# Shaping a nanobody against Leptospira TolC

The starting design is a nanobody modelled against the outer membrane protein TolC from Leptospira ryugenii, possibly a single domain of it.

Starting design: EVQLVESGGGLVQAGGSLRLSCVASGIPGGLIAMAWYRQPPGNERDWVATIFEDYTSYADSVKGRFTVSRDNAKNTLYLQMNSLEPEDTATYYCWDVINQIWGQGTLVTVSS

Target sequence: MKIDEALQIMQSSLDSLKESEVIKVSIKVTPELVLLGKGSPFDSLGFVTLMTEMEDRMSRLTGQDIFFNIMEVSNFNIDNPFLSAQAFGEYMISLV

A model of the two together, with the target as the first chain:
Amino acid sequence: MKIDEALQIMQSSLDSLKESEVIKVSIKVTPELVLLGKGSPFDSLGFVTLMTEMEDRMSRLTGQDIFFNIMEVSNFNIDNPFLSAQAFGEYMISLV
Amino acid sequence: EVQLVESGGGLVQAGGSLRLSCVASGIPGGLIAMAWYRQPPGNERDWVATIFEDYTSYADSVKGRFTVSRDNAKNTLYLQMNSLEPEDTATYYCWDVINQIWGQGTLVTVSS
């Protein structure tokens, strides 16, 4: 999996969240999009649903049972949590 | 709108215990990632503890003395503080990591 493919999985997941009205606005995925922390557009429901949607899409694409563990993201710091789309995309690549 | 209200602060003698509560409202999806911070008088706000799903982490200065927990049925975050020391004196704040909302704080004073 390449970073562009990981970011596309994120985009498809966000488009589904908008369609189901879990998020109220369309969100364009850029490498700089903040998924968690200062500058994030997500509330708790949006964040959890996004993670679940991406897990489901990756599991279908890879044929594996994919479950995210944010504690495993490189440089993730539980005492000051921050997560960009780029960093999470790199984590997604590491799982396949 | 998400709001966080801390309570349970007060004056306690060194060696004592205190339990702080943080009641959340307006959080669709529940309490997923929550933290406690504290601001000692005249100092910057310092991280104390985080609870993220099933994971907890603590600042070295409070490990073994403080326990963070939550009750999602009550939308409440807790901080159990045991073996309190005068250096634990601070205003304690809860922080919702995902929604990026601070509470207004509750003052804890530990007397020697």
């Amino acid at each position: 999996m390449k970073i562009d493919e990981a970011l596309q999985i994120m985009q498809s997941s966000l488009d589904s969240l908008k369609e189901s009205e879990v998020i109220k606005v369309s969100i364009k995925v850029t490498p700089e999009l903040v998924l968690l922390g200062k500058g994030s557009p997500f509330d708790s429901l949006g964040f959890v649903t996004l993670m679940t949607e991406m897990e489901d899409r990756m599991s279908r694409l890879t044929g594996q049972d994919i479950f995210f563990n944010i504690m495993e993201v490189s440089n993730f710091n539980i005492d000051n949590p921050f997560l960009s789309a780029q960093a999470f995309g790199e984590y997604m690549i590491s799982l396949v | 709108e998400v709001q966080l209200v801390e309570s349970g602060g007060g004056l306690v003698q060194a060696g004592g215990s205190l339990r702080l509560s943080c009641v959340a409202s307006g959080i669709p999806g529940g309490l997923i990632a929550m933290a406690w911070y504290r601001q000692p008088p005249g100092n910057e706000r310092d991280w104390v503890a985080t609870i993220f799903e099933d994971y907890t982490s603590y600042a070295d200065s409070v490990k073994g003395r403080f326990t963070v927990s939550r009750d999602n049925a009550k939308n409440t975050l807790y901080l159990q503080m045991n073996s309190l020391e005068p250096e634990d004196t601070a205003t304690y704040y809860c922080w919702d990591v995902i929604n990026q909302i601070w509470g207004q704080g509750t003052l804890v004073t530990v007397s020697s």

Numbering is sequential along each chain, without an antibody scheme. The binder's CDR1 loop rests on target Leu45 and Val48, both in a helix. CDR2 covers a hydrophobic target patch including Ile70, Met71, Phe76 and Ile78. CDR3 meets target Leu36, Phe47 and Pro81 and hydrogen-bonds to target Ser44 and the loop before it. All structures and outcomes here are computed predictions, and none has been checked by experiment.

Each trial swaps binder residues in the parent, the best design so far.

## Trial 1

Problem: What comes of combining Tyr55→Trp, Ser57→Lys and Asn99→Asp? In CDR2, Tyr55 touches target Met71 and Ser57 touches target Ile78. In CDR3, Asn99 lies against target Asp43 and hydrogen-bonds to target Ser44.

Solution: Predicted affinity rises sharply, and this becomes the parent. Trp55 spans target Asn69 and Met71, while Lys57 adds a salt bridge to target Asp79. Asp99 keeps the bonds to target Ser44 despite the like charge of Asp43 beside it. Binder Pro28 loses a backbone hydrogen bond to target Leu45, but Gly29 gains one to target Ser44. The broader ring and new charge pair may help, though no swap can be credited alone.

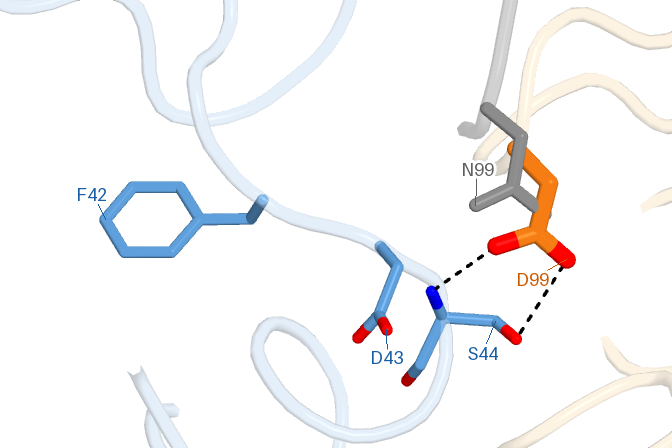
Asn99→Asp beside target Phe42, Asp43 and Ser44, with the old side chain gray, the new one orange and target residues blue. These views use one predicted model apiece and draw its polar contacts as dashes; the discussion ignores those that don't recur across predictions.

## Trial 2

Problem: Gly29 in CDR1 hydrogen-bonds to target Ser44 through its backbone. What does Gly29→Tyr do?

Solution: The swap is predicted to be strongly deleterious. Tyrosine reaches target Leu45 and Val48, but the hydrogen bond disappears and binder Pro28 leaves target Asp43. The ring probably displaces a closely fitted loop.

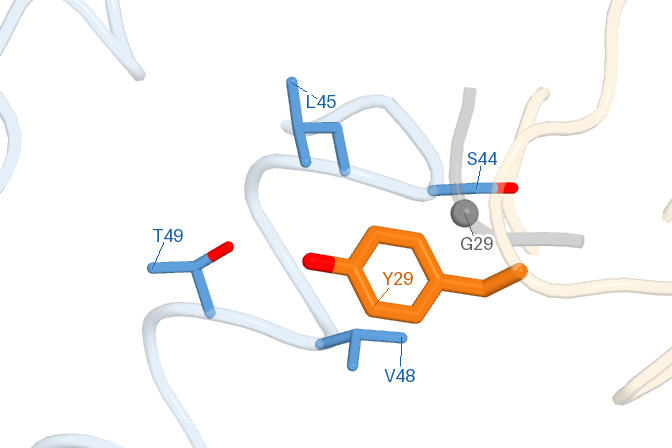
Gly29→Tyr with target Ser44, Leu45 and Val48.

## Trial 3

Problem: How does the smaller, polar Gly29→Asn fare at the same contact with target Ser44?

Solution: Predicted affinity falls steeply. Asparagine only grazes target Ser44 and Leu45, and the backbone bond is again missing. Such different replacements faring alike suggests that the loop needs glycine's small size or backbone freedom.

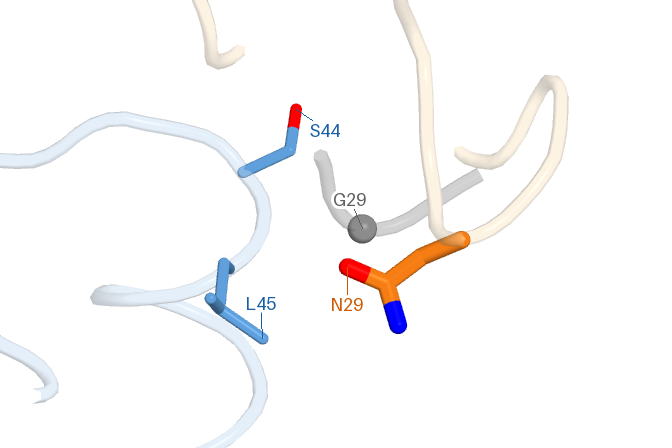
Gly29→Asn near target Ser44 and Leu45.

## Trial 4

Problem: Pro28 in CDR1 sits against target Asp43 and Leu45. What follows from Pro28→Ser?

Solution: There is a large fall in predicted affinity. The binder cannot be placed reliably, so its contacts offer no explanation. In general, serine lacks proline's rigidity and nonpolar surface.

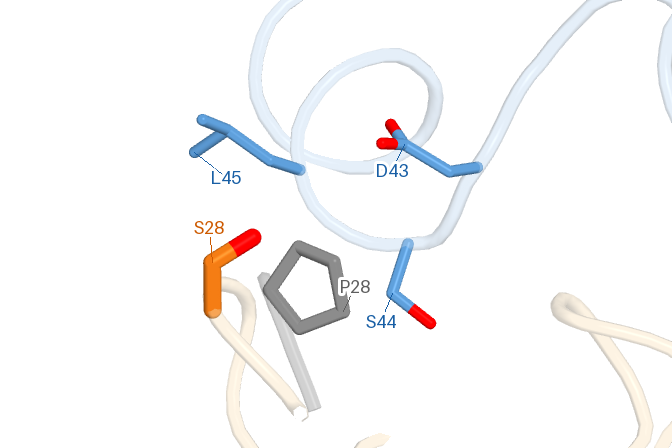
Pro28→Ser with target Asp43, Ser44 and Leu45.

## Trial 5

Problem: What if Pro28→Ala replaces the ring touching target Asp43 and Leu45 with a methyl group?

Solution: This is predicted to be deleterious. Alanine retains only target Leu45, and binder Gly29 loses its bond to target Ser44. Proline may hold its neighbour's backbone in position.

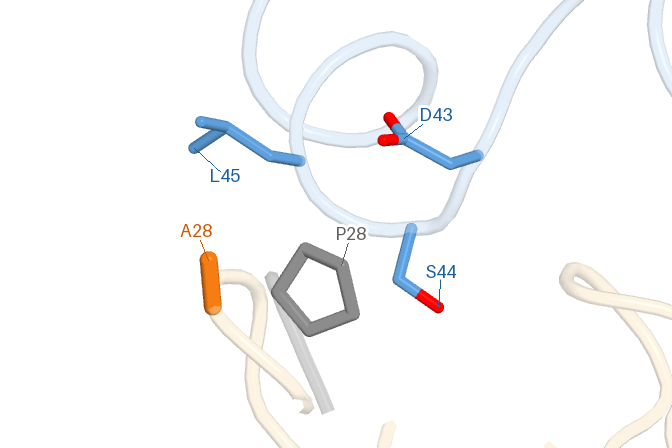
Pro28→Ala beside target Asp43, Ser44 and Leu45.

## Trial 6

Problem: Pro28→Leu brings a larger hydrophobic group to target Asp43 and Leu45. How does it compare?

Solution: Predicted affinity falls. Like alanine, leucine keeps target Leu45 while the Asp43 contact and binder Gly29's hydrogen bond vanish. Hydrophobic bulk seems no substitute for proline's shape.

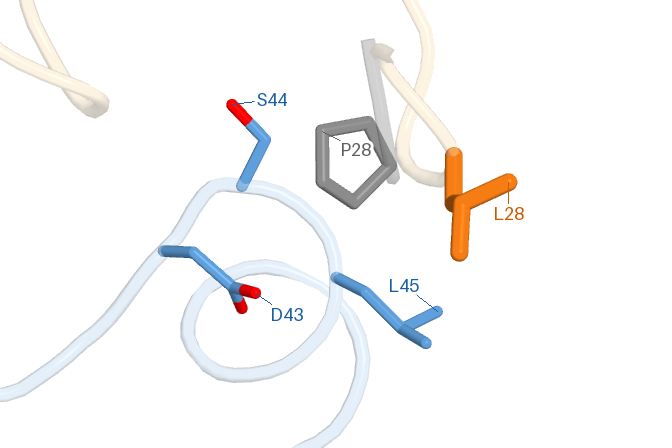
Pro28→Leu near target Asp43, Ser44 and Leu45.

## Trial 7

Problem: Ala33 in CDR1 makes no consistent contact with the target. What is the effect of Ala33→Phe?

Solution: The swap is predicted to be beneficial and is carried forward in the new parent. The ring meets target Ile70, Met71 and Phe76, probably filling hydrophobic space beyond alanine's reach. Its neighbours adjust: binder Thr50 gains target Met71 as Trp55 gives it up, and binder Phe52 trades target Leu36 and Ile78 for Asn69.

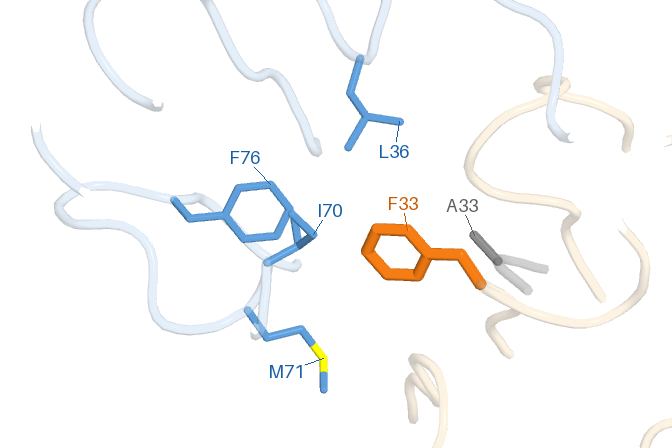
Ala33→Phe among target Leu36, Ile70, Met71 and Phe76.

## Trial 8

Problem: How do Gly29→Tyr, Ile32→Glu and Glu53→Gly act together? Gly29 bonds to target Ser44, Ile32 touches target Val48, and Glu53 in CDR2 lies near the like-charged target Glu55.

Solution: Predicted affinity drops greatly. Tyr29 again exchanges the backbone bond for target Leu45 and Val48, and Glu32 sets a charge against that nonpolar valine. Gly53 removes a possible repulsion, but any benefit is hidden. Trial 2 suggests the tyrosine could be enough to explain the loss.

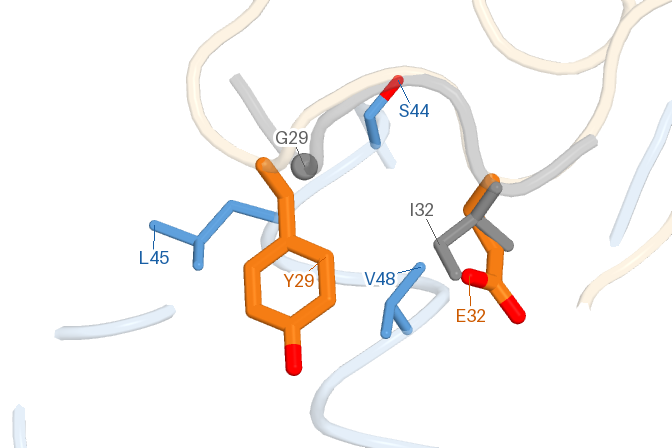
Gly29→Tyr and Ile32→Glu with target Ser44, Leu45 and Val48.

## Trial 9

Problem: Ile98 in CDR3 nestles against target Leu36, Ser44 and Phe47. What happens with Ile98→Asp?

Solution: It is predicted to be highly deleterious, and no dependable binding arrangement emerges. A likely reason is the cost of stripping water from a carboxylate to put it beside leucine and phenylalanine.

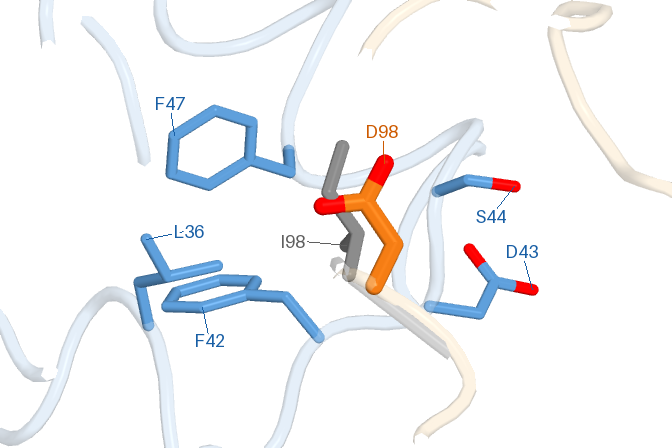
Ile98→Asp laid onto the parent's pose, near target Leu36, Ser44 and Phe47.

## Trial 10

Problem: Thr56 in CDR2 brushes target Met71, Ile98 contacts target Leu36 and Phe47, and Asp99 bonds to target Ser44. What do Thr56→Asn, Ile98→Tyr and Asp99→Leu yield?

Solution: Predicted affinity falls sharply, and the binder's placement becomes uncertain. Leucine's side chain cannot hydrogen-bond and tyrosine may crowd its site, but their effects cannot be separated.

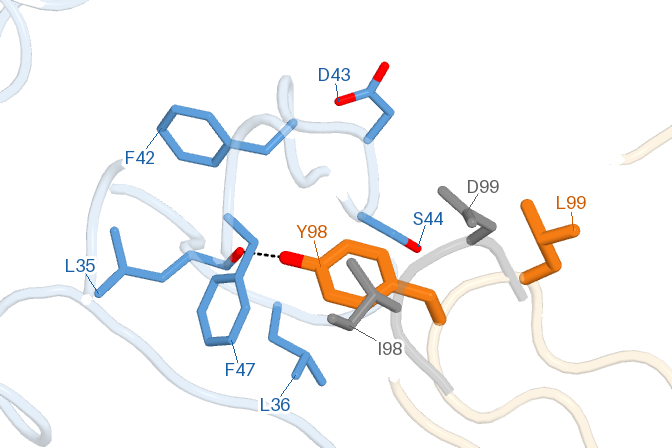
Ile98→Tyr and Asp99→Leu near target Leu36, Asp43, Ser44 and Phe47.

## Trial 11

Problem: Pro28 still rests on target Asp43 and Leu45 in this parent. How does the branched side chain of Pro28→Val fare?

Solution: The predicted effect is strongly deleterious. Valine holds target Leu45 alone, and binder Gly29 loses its bond to target Ser44. The pattern echoes alanine and leucine, again suggesting that proline shapes the loop.

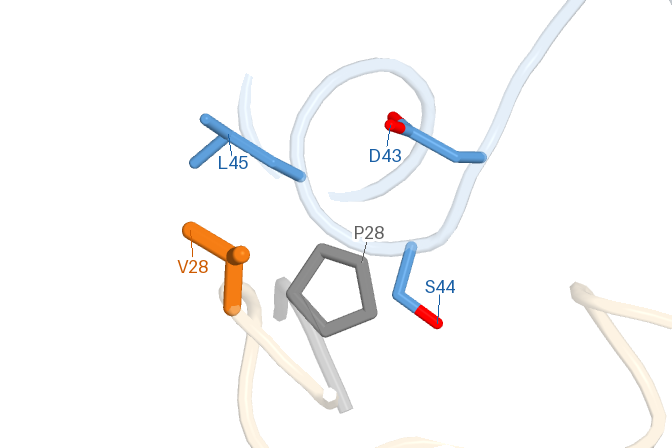
Pro28→Val with target Asp43, Ser44 and Leu45.

## Trial 12

Problem: What results from Pro28→Asn, Gly29→Ile and Asp99→Gly? The proline touches target Asp43 and Leu45, and the other two hydrogen-bond to target Ser44.

Solution: Predicted affinity falls far below the parent's. The binder shifts, with neither Asn28 nor Ile29 in steady contact, and Gly99 makes only a backbone bond to target Ser44. Loosening both loops around this serine probably unseats the design.

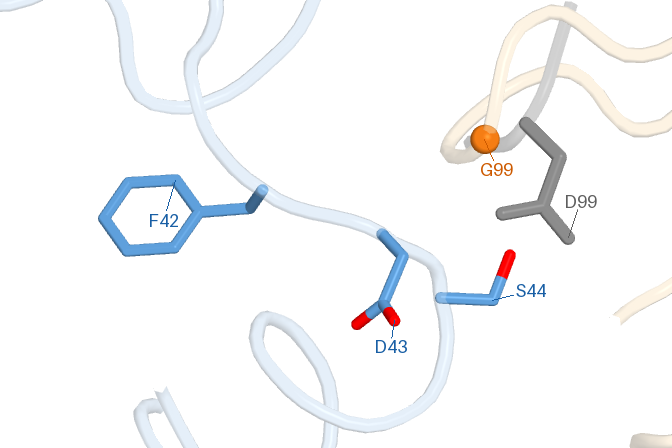
Asp99→Gly beside target Phe42, Asp43 and Ser44.

## Trial 13

Problem: Thr50 touches target Met71 and Ile78, Lys57 bonds to the backbone of target Met71 and now pairs with target Glu72, and Val97 meets target Pro81. What about Thr50→Met, Lys57→Leu and Val97→Leu?

Solution: Together they are predicted to be very deleterious. Met50 and Leu97 keep the same partners, while Leu57 lies on target Ile78 without the hydrogen bond or salt bridge. Losing those polar links is a plausible cause, though added bulk may also matter.

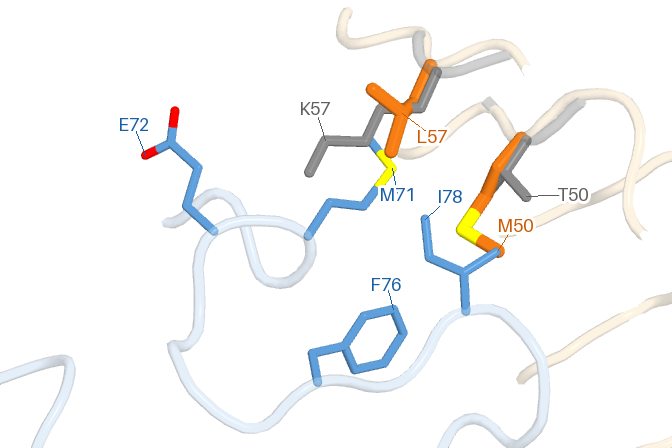
Thr50→Met and Lys57→Leu with target Met71, Glu72, Phe76 and Ile78.

## Trial 14

Problem: How does the parent respond to Gly30→Thr in CDR1 with Trp95→Tyr and Gln100→Ser in CDR3? Gly30 skims target Ser44, Trp95 rests on target Pro81, and Gln100 touches target Gly37.

Solution: Predicted affinity declines steeply. Thr30 presses on target Ser44, Tyr95 and Ser100 lose steady contact, and the binder moves, breaking the contacts of its Pro28 and Gly29. Crowding in CDR1 and shorter reach in CDR3 could both contribute.

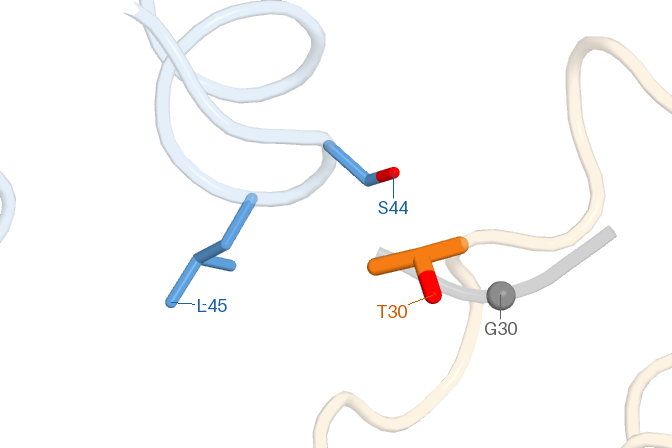
Gly30→Thr near target Ser44 and Leu45.

## Trial 15

Problem: Ile27 in CDR1 makes only glancing contact with target Ser44. What does trimming it by Ile27→Val do?

Solution: The swap is predicted to be deleterious. Valine makes the same faint contact, which does not explain the result. The effect may be indirect, since binder Pro28 leaves target Asp43 and binder Asp99 loses a hydrogen bond to target Ser44.

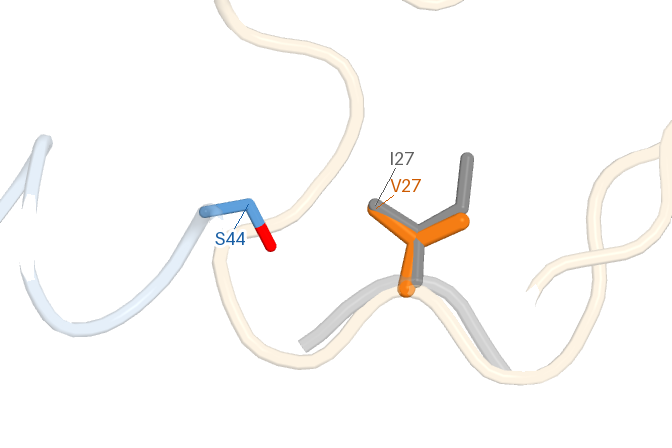
Ile27→Val beside target Ser44.

## Trial 16

Problem: Thr50 lies against target Met71 and Ile78, Ile98 against target Leu36 and Phe47, and Asp99 against target Ser44. What follows from Thr50→Trp, Ile98→Tyr and Asp99→Ser?

Solution: Predicted affinity falls heavily, leaving no trustworthy model of the contacts. The large rings may overfill their sites, and serine may not reproduce aspartate's hydrogen bonds.

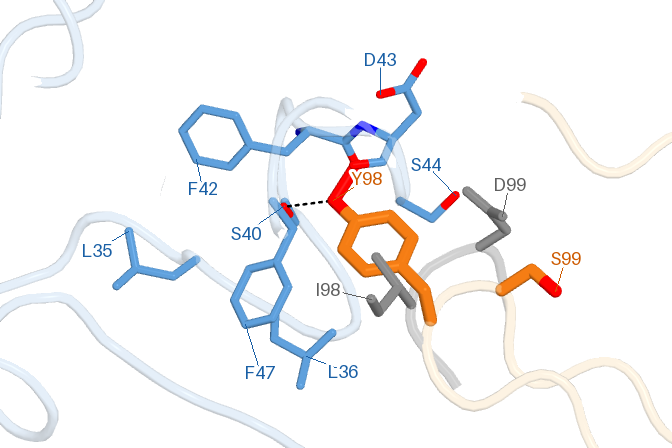
Ile98→Tyr and Asp99→Ser with target Leu36, Asp43, Ser44 and Phe47.

## Trial 17

Problem: What do Gly29→Leu, Phe52→Tyr and Trp55→Val do jointly? Gly29 bonds to target Ser44, Phe52 covers target Asn69, Ile70 and Met71, and Trp55 touches target Phe68 and Asn69.

Solution: The combination is predicted to be strongly deleterious. Leu29 reaches target Leu45 and Val48 but lacks the backbone bond. Tyr52 loses target Met71, and Val55 trades target Phe68 for Met71. Earlier trials make the glycine's loss a suspect, without clearing the CDR2 swaps.

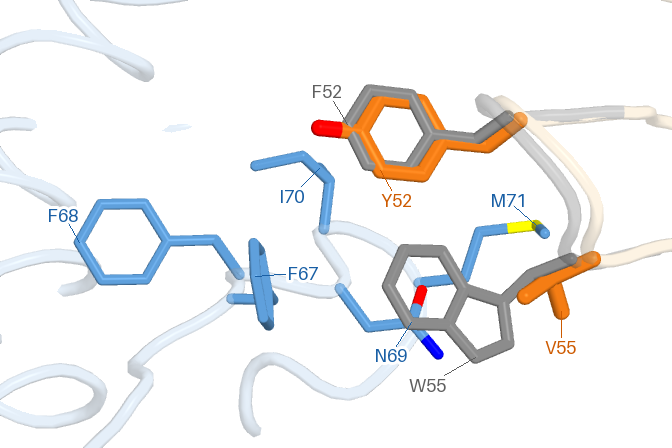
Phe52→Tyr and Trp55→Val along target Phe68, Asn69, Ile70 and Met71.

## Trial 18

Problem: Phe33 meets target Ile70, Met71 and Phe76, Thr56 grazes target Met71, and Ile98 touches target Leu36, Ser44 and Phe47. How do Phe33→Met, Thr56→Leu and Ile98→Met compare?

Solution: Predicted affinity falls. Met98 keeps isoleucine's partners and Leu56 just reaches target Ile78. Met33 contacts target Phe76 and Pro81 but misses Ile70 and Met71. A flexible chain may fill that patch less well than a ring, though this swap is not isolated.

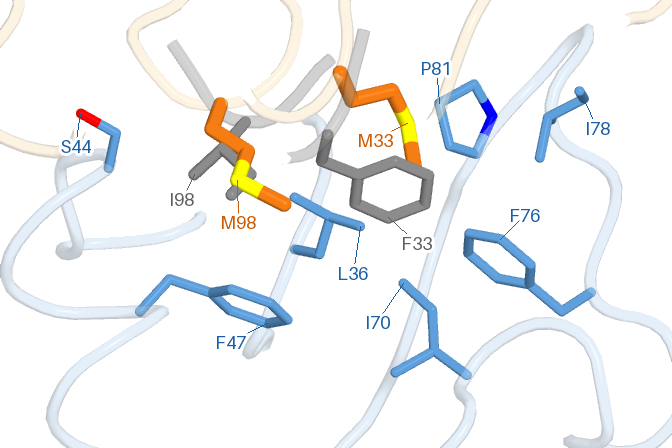
Ile98→Met and Phe33→Met with target Leu36, Phe47, Ile70, Phe76 and Pro81.

## What does this target want from a binder?

The best design comes from trial 7. It carries Ala33→Phe, Tyr55→Trp, Ser57→Lys and Asn99→Asp, with a confidently modelled interface and predicted affinity far above the start.

Final design: EVQLVESGGGLVQAGGSLRLSCVASGIPGGLIFMAWYRQPPGNERDWVATIFEDWTKYADSVKGRFTVSRDNAKNTLYLQMNSLEPEDTATYYCWDVIDQIWGQGTLVTVSS

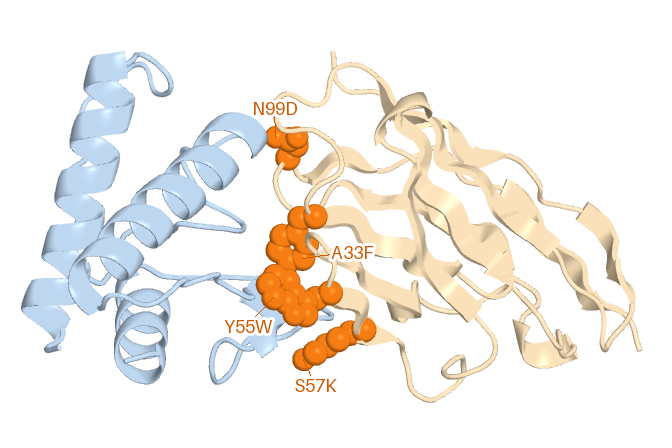
The final complex, with the target pale blue, the binder pale orange and side chains that differ from the start as orange spheres.

Around target Asp43, Ser44 and Leu45, the predictions favor a precise fit: rigid proline at binder position 28, glycine at 29, and a hydrogen-bonding side chain such as aspartate at 99. Even at the lightly touching position 27, they prefer isoleucine to valine.

On the hydrophobic surfaces, they favor an aromatic ring at binder position 33 for target Ile70, Met71 and Phe76, and an aliphatic side chain at 98 for target Leu36 and Phe47. Binder Phe52 and Trp55 cover the target stretch from Phe68 to Met71, binder Trp95 and Val97 meet target Pro81, and Lys57 supplies a positive charge near target Glu72. Support for these last five comes only from combined swaps.

The predictions argue against replacing binder Pro28 or Gly29, putting a negative charge at 98 and, less certainly, adding large rings at 50 or 98. They favor extra bulk where it reaches hydrophobic target surface while leaving the hydrogen bonds to target Ser44 intact.